# Side-chain swaps in a minibinder against a Bacteroidota sulfotransferase

The target was a sulfotransferase family protein from Bacteroidota, possibly a single domain of it. Its site spanned helices, strands and loops, mixing many basic side chains with aromatic and aliphatic ones.

Target sequence: MHIYYSLLNIHRRLVGTHQRNADWSKVKLISIHIPKTAGTSFIHSLKKQYGHQKVARIDINDNRARINKIPVSKAYLYKNTTVIHGHFTIGLLHNHLNLFPSIPIITWLRDPVERVISNYYYLYKRLDEELNEEKKGLNILSKMRRSLLEYAQDERNCNRMSKFLNGIDLEDFFFIGIVENYDEDIQELSRKLNWSTLEIVTHNKTGTVNKPVVDEQTKALIRSYNKKDQALYEQALALRK

Starting binder, 75 residues: DDDFETNADFFMYISDLMLLVKGVFMAYYDEDRRELVIILESGEVKIFKINAPEEAIRREIRRTVRNFLREFGRQ

This is the structural model for those sequences.
């Protein structure tokens, strides 16, 4: 176990797990946002459909919970909060907010190979921007940067969706959206939730146009590193029938 | 001055970014200690105190990461 993780668990116990003055009685939807799947476009759709004050952004990492960027110990949930959205596992949400099982839960999944590739090249571009060097200086960057396969082989970058959805079976979700089919799936979600207005966001244009082509052998290796996510994704596709 | 909705998103981004760097095992920001911690694959731990108010904390962490990367990349 990582020394950092052990210290985080001690801190979590000391901070406590319950929000004071929380009123969860009007929450009707829990949206788990897996990083690098549906992105910013989906939270904007939620806020547009329900109203900004009815959508609470909740982020829970190993040692901190925040509601609308405010630490949980200081936050009040708005009386009319209808939707909870953010970065959390269901176990973390339960431990920090004592929310559990009757509320419909939704999430978005992405092809695990494409998620790894897209995230690698996003981070590569951001690393280049952070160094702010000329192209001749990029010889230093290219020597210090892990390759795509070195990145993909690291266990910390493997099966990220499965780790994020730990503690809940896909069959128990009210809805699972597929990023590769976003426009159709957001329309289906809209029907299931009786949304009166739908903003269609072109997710497939979100700045991924300049990714290098990755050969099929490399994709097959990345897939083999993400067997749990691949099985999860295939199960989700099967459930959408 | 950036596209991260929350500091949690920014801290996660920094951690993920540093995983791209050869020789870095992991990196994270300790909010309580106000320290950026970089653990190298050699076992060496580098700790950088972040002396900045909340509204400038992202900029200071970026500056600290940039300085680290430039020095580390010259080795």
């Amino acid at each position: 176990m990582h020394i950092y993780y052990s210290l985080l668990n001690i801190h979590r116990r000391l901070v406590g797990t319950h929000q004071r003055n929380a009123d969860w009685s009007k929450v009707k939807l829990i949206s788990i946002h897996i990083p690098k799947t549906a992105g910013t476009s989906f939270i904007h759709s939620l806020k547009k459909q329900y109203g900004h004050q009815k959508v609470a952004r909740i982020d829970i990492n190993d040692n901190r919970a925040r509601i609308n960027k405010i630490p949980v110990s200081k936050a009040y949930l708005y009386k009319n909060t209808t939707v909870i959205h953010g970065h959390f596992t269901i176990g973390l949400l339960h431990n920090h907010l004592n929310l559990f099982p009757s509320i419909p839960i939704i999430t978005w999944l992405r092809d695990p190979v494409e998620r790894v590739i897209s995230n690698y090249y996003y981070l590569y571009k951001r690393l280049d921007e952070e160094l702010n060097e000329e192209k001749k200086g990029l010889n230093i960057l290219s020597k210090m940067r892990r390759s795509l396969l070195e990145y993909a082989q690291d266990e910390r970058n493997c099966n990220r969706m499965s780790k994020f959805l730990n503690g809940i079976d896909l069959e128990d979700f009210f809805f699972i959206g597929i990023v590769e089919n976003y426009d159709e799936d957001i329309q289906e979600l809209s029907r299931k939730l009786n949304w009166s207005t739908l903003e269609i966001v072109t997710h497939n244009k979100t700045g991924t146009v300049n990714k290098p082509v990755v050969d099929e052998q490399t994709k097959a290796l990345i897939r083999s590193y993400n067997k749990k996510d691949q099985a999860l994704y295939e199960q989700a596709l099967a459930l959408r029938k | 001055d950036d596209d991260f909705e929350t500091n949690a998103d920014f801290f996660m981004y920094i951690s993920d970014l540093m995983l791209l760097v050869k020789g870095v095992f992991m990196a994270y920001y300790d909010e309580d200690r106000r320290e950026l911690v970089i653990i190298l694959e050699s076992g060496e731990v580098k700790i950088f105190k972040i002396n900045a108010p909340e509204e400038a904390i992202r900029r200071e962490i970026r500056r600290t990461v940039r300085n680290f990367l430039r020095e580390f990349g010259r080795q």

All structures and binding effects here were computed, and none was tested experimentally. Each mutant was built on the incumbent, the best design up to that point, and compared with it.

## Leu20 to Tyr and Glu31 to Gln

The binder bearing Leu20 to Tyr and Glu31 to Gln was predicted to engage the target far less tightly than the incumbent. Leu20 had nestled among target Tyr120, Leu123, Tyr124, Leu127 and Tyr151, while Glu31 had paired with target Arg66. The mutant could not be placed reliably, so crowding by tyrosine and loss of charge remained only possible causes.

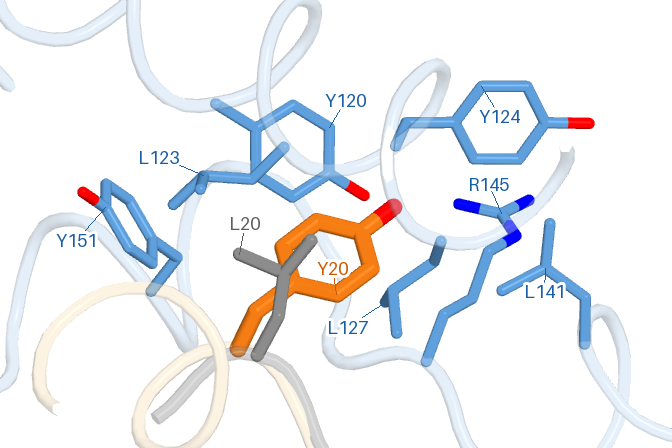
Leu20 to Tyr near target Tyr120, Leu123, Tyr124, Leu127 and Tyr151, with the old side chain gray, the new one orange and target residues blue. Dashes in these pictures mark polar contacts in a single prediction; the text counts only contacts that most of the models share.

## Ala8 to Tyr and Ser15 to Lys

The predicted effect of Ala8 to Tyr with Ser15 to Lys was stronger binding. In a binder loop, Tyr8 kept alanine's contact with target Asp59 and also reached Arg66 and Lys69. Ser15 had lacked a steady partner, whereas Lys15 formed a salt bridge with target Asp62. Either gain could have helped, and both swaps were carried forward.

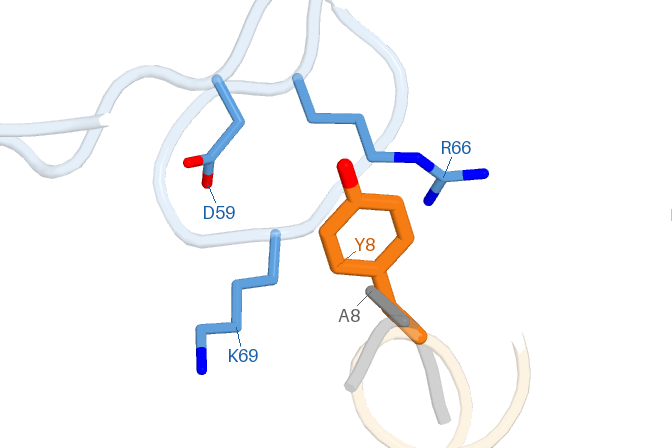
Ala8 to Tyr beside target Asp59, Arg66 and Lys69, with the old binder laid onto the new pose.

## Glu5 to Leu and Val24 to Glu

The Glu5 to Leu, Val24 to Glu variant showed much poorer predicted binding. Glu5, in the binder's first helix, had touched target Tyr5, but leucine found no lasting contact. Glu24 gained a salt bridge to target Arg146 while binder Glu41 lost its own, suggesting that one acid merely displaced another.

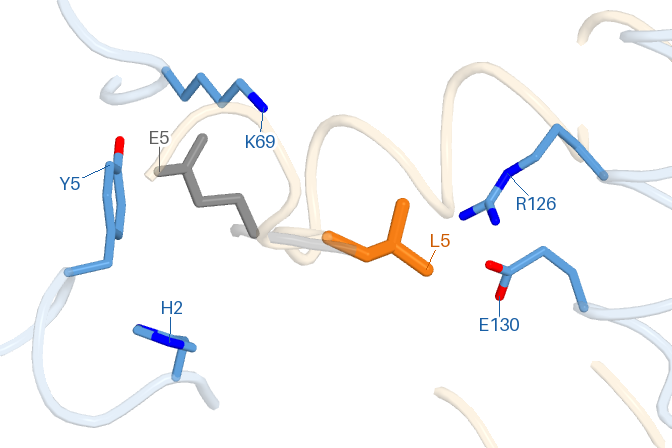
Glu5 to Leu with target His2, Tyr5, Lys69, Arg126 and Glu130.

## Glu5 to Phe and Lys22 to Gln

With Glu5 to Phe and Lys22 to Gln, modelled binding was diminished. Phe5 only grazed target Lys69. In the loop after the binder's second helix, Gln22 kept the backbone hydrogen bond to target Met144 but lost lysine's contact with Arg145. Binder Asp9 also lost its salt bridge to target Lys69, and neither swap could be singled out.

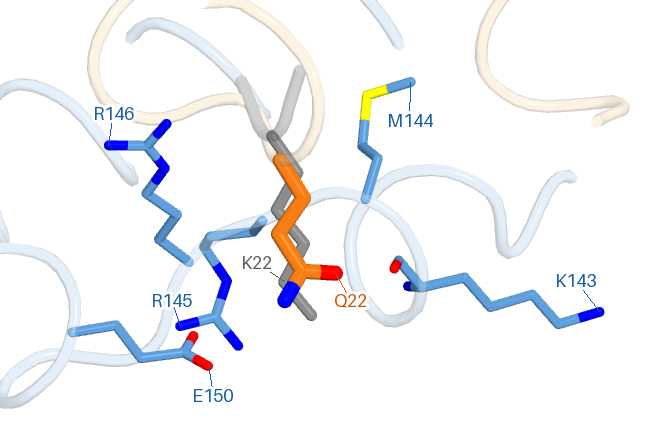
Lys22 to Gln beside target Lys143, Met144, Arg145, Arg146 and Glu150.

## Phe4 to Tyr and Glu5 to Pro

Per the model, Phe4 to Tyr with Glu5 to Pro probably lowered affinity. Phe4 had rested against target Arg126, whereas Tyr4 hydrogen-bonded to target Tyr122, and Pro5 touched target Thr40. Binder Asp9 again lost target Lys69. Removing an acid near this basic surface may have cost more than the new contacts returned.

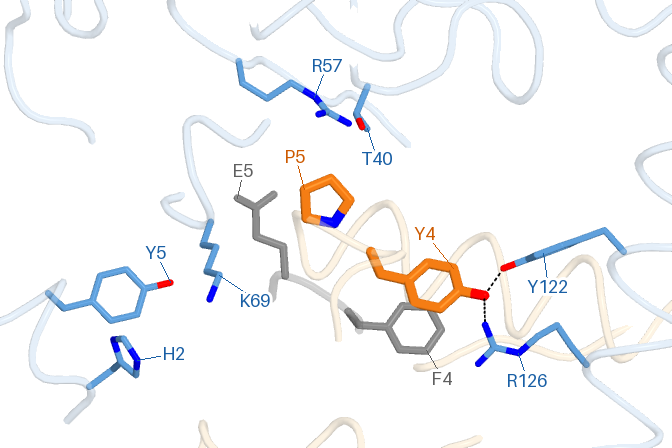
Phe4 to Tyr and Glu5 to Pro near target Thr40, Lys69, Tyr122 and Arg126.

## Asp9 to Phe and Val24 to Gly

The Asp9 to Phe, Val24 to Gly variant was expected to bind far worse. Phe9 gave up the salt bridge to target Lys69, merely brushing it and Arg126, and the pose shifted. Gly24 kept the backbone hydrogen bond to target Arg146, though glycine may have loosened the binder's loop.

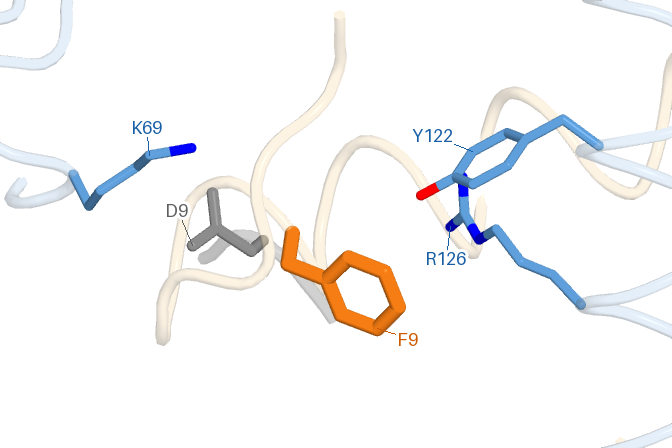
Asp9 to Phe with target Lys69, Tyr122 and Arg126.

## Arg62 to Tyr and Leu69 to Thr

The binder bearing Arg62 to Tyr and Leu69 to Thr, both in its third helix, was predicted to hold the target much less tightly. Tyr62 still touched target Glu130 but could not form arginine's salt bridge. Leu69 had spanned target Leu127, Leu131 and Met144, and the shorter, polar threonine lost Leu127. Both losses plausibly mattered.

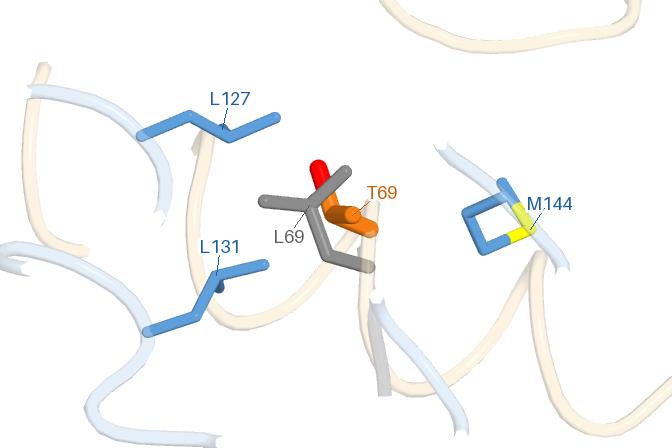
Leu69 to Thr beside target Leu127, Leu131 and Met144.

## Asp16 to Asn and Leu17 to Tyr

The expected effect of Asp16 to Asn with Leu17 to Tyr was weaker binding. In the binder's second helix, Asn16 kept its contact with target Leu123, while Tyr17 retained target Leu127 and traded Arg126 for Glu130. Binder Leu69 lost target Leu127 and Met144, hinting that the larger ring disturbed neighboring packing.

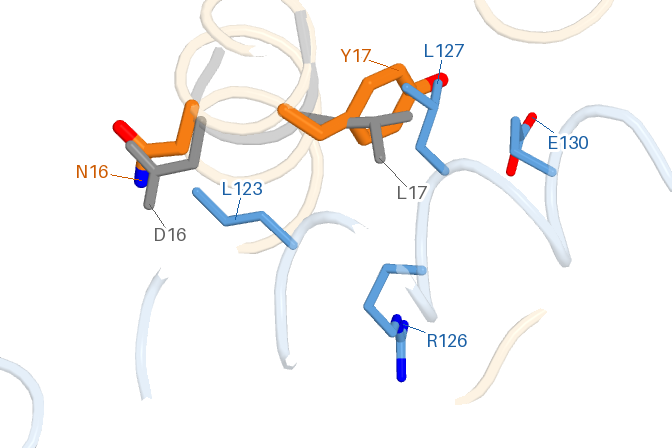
Leu17 to Tyr and Asp16 to Asn beside target Leu123, Arg126, Leu127 and Glu130.

## Leu69 to Tyr

The Leu69 to Tyr variant showed far poorer computed binding. The ring kept target Met144 but left Leu127 and Leu131 for Ile140 and Lys143, and binder Leu20 lost target Tyr151. Together with the threonine mutant, this suggested that the patch suited a medium-sized aliphatic side chain.

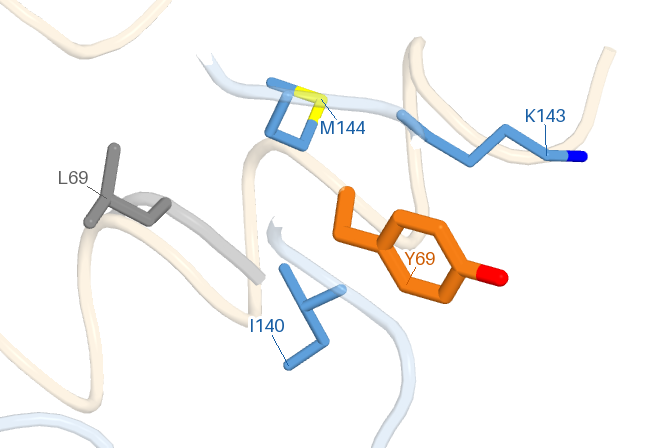
Leu69 to Tyr near target Ile140, Lys143 and Met144, with the old binder laid onto the new pose.

## Arg62 to Glu and Gly73 to Ala

With Arg62 to Glu and Gly73 to Ala, predicted binding was sharply diminished. Glu62 replaced the salt bridge to target Glu130 with a close approach of like charges, and binder Tyr13 lost its hydrogen bond to the same acid. Ala73 leaned against target Met144, which glycine had only skimmed.

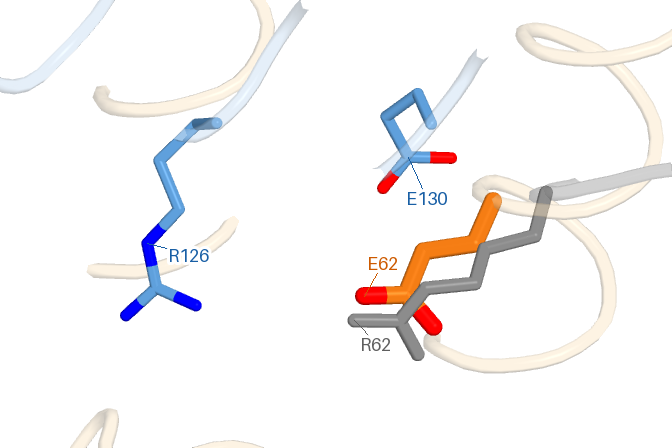
Arg62 to Glu with target Arg126 and Glu130.

## Arg62 to Glu

Per the model, Arg62 to Glu alone probably lowered affinity. Glu62 again faced target Glu130, and binder Tyr13 again lost its hydrogen bond. Pairing with Glu130 apparently outweighed arginine's proximity to target Arg126. The drop was smaller than with Ala73 present, implying that the added methyl carried its own cost.

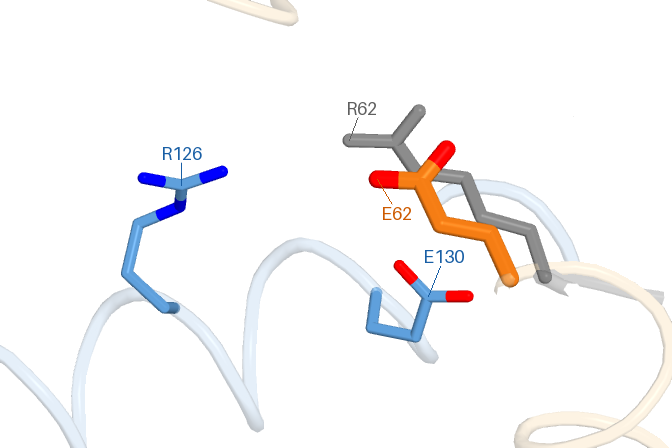
Arg62 to Glu as a single swap, beside target Arg126 and Glu130.

## Leu20 to Ala

The Leu20 to Ala variant was expected to bind much worse. Alanine kept the backbone hydrogen bond to target Arg146 but lost all of leucine's packing in the tyrosine- and leucine-lined pocket. Filling that pocket therefore seemed to be a major part of this position's contribution.

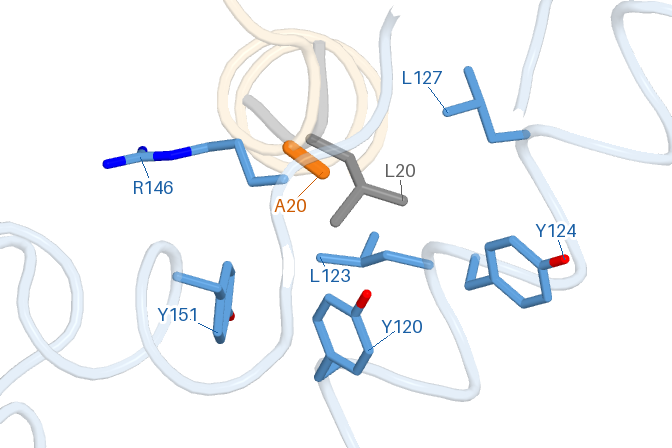
Leu20 to Ala among target Tyr120, Leu123, Tyr124, Leu127, Arg146 and Tyr151.

## Thr6 to Phe

The binder bearing Thr6 to Phe was predicted to engage the target more tightly, and became the incumbent. Thr6, in the first helix, had touched target Tyr5 and Lys69. Phe6 instead lay against target Ile43, with its backbone hydrogen-bonded to Arg57. The pose shifted: binder Asn7 gained hydrogen bonds to target Thr40, while binder Tyr8 left target Asp59 and Arg66, and binder Asp9 lost target Lys69. The benefit may have come from both nonpolar contact and repositioning.

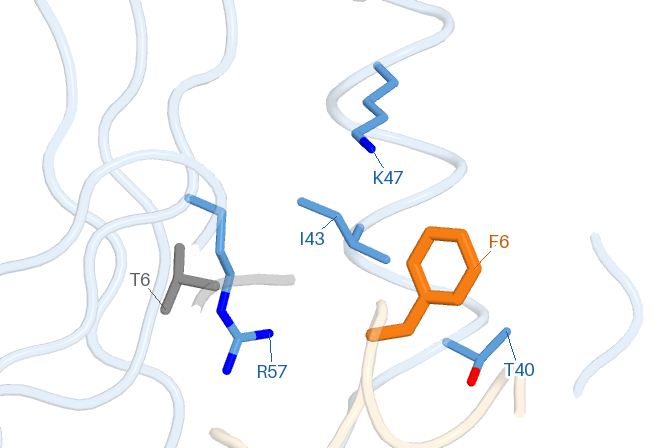
Thr6 to Phe near target Thr40, Ile43, Lys47 and Arg57, with the old binder laid onto the new pose.

## Tyr13 to Asp and Leu19 to Tyr

The computed effect of Tyr13 to Asp with Leu19 to Tyr was far weaker binding. Tyr13, in the second helix, had covered target Leu123 and Arg126, whereas aspartate found no steady partner. Tyr19 preserved leucine's contacts with target Arg146 and Arg156. The pose moved and binder Phe6 lost target Ile43. Losing the ring at position 13 seemed the likelier cause, though it was not tested alone.

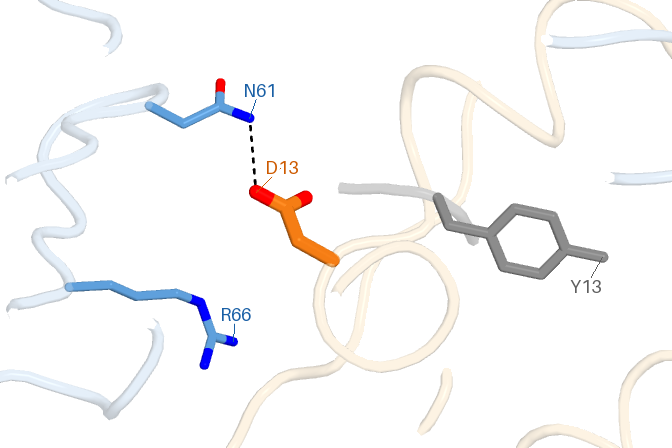
Tyr13 to Asp with target Asn61 and Arg66, and the old binder laid onto the new pose.

## Leu20 to Met and Lys22 to Arg

The Leu20 to Met, Lys22 to Arg variant showed better predicted binding, and both swaps were kept. Flexible, nonpolar Met20 retained leucine's pocket contacts except target Leu127. Arg22 kept lysine's contacts and added a salt bridge to target Glu150 and a hydrogen bond to the backbone of target Lys143. These additions offered a plausible explanation, but neither swap was isolated.

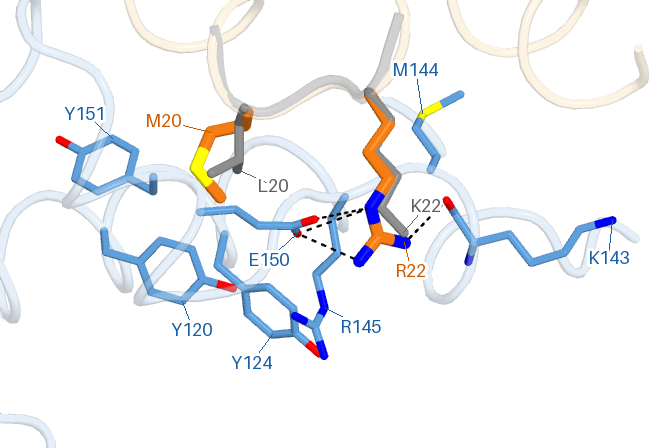
Leu20 to Met and Lys22 to Arg among target Tyr120, Tyr124, Met144, Arg145, Glu150 and Tyr151.

## What this target wants from a binder

The best design carried Thr6 to Phe, Ala8 to Tyr, Ser15 to Lys, Leu20 to Met and Lys22 to Arg. It was predicted to bind far better than the start, with a confidently modelled interface.

Final binder: DDDFEFNYDFFMYIKDLMLMVRGVFMAYYDEDRRELVIILESGEVKIFKINAPEEAIRREIRRTVRNFLREFGRQ

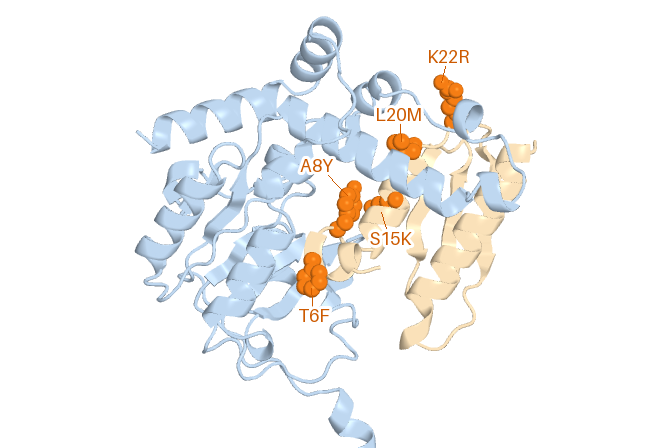
The final complex, with the target pale blue, the binder pale orange and the side chains that differ from the start as orange spheres.

Single swaps gave the firmest lessons. The predictions favored leucine at binder position 69 beside target Leu127 and Met144, phenylalanine at 6 against target Ile43, and arginine at 62 opposite target Glu130. At 20, they favored enough nonpolar bulk to fill the pocket around target Tyr120, Tyr124 and Tyr151, which leucine or methionine supplied.

More tentatively, paired swaps pointed to tyrosines at binder positions 8 and 13, leucine at 17, lysine at 15 facing target Asp62, and arginine at 22 facing target Glu150. They also favored retaining binder Glu5, Asp9, Val24 and Gly73.

The predictions disfavored emptying the pocket at binder position 20, placing an acid against target Glu130, and putting tyrosine at 69 or, less certainly, at 17 or 20.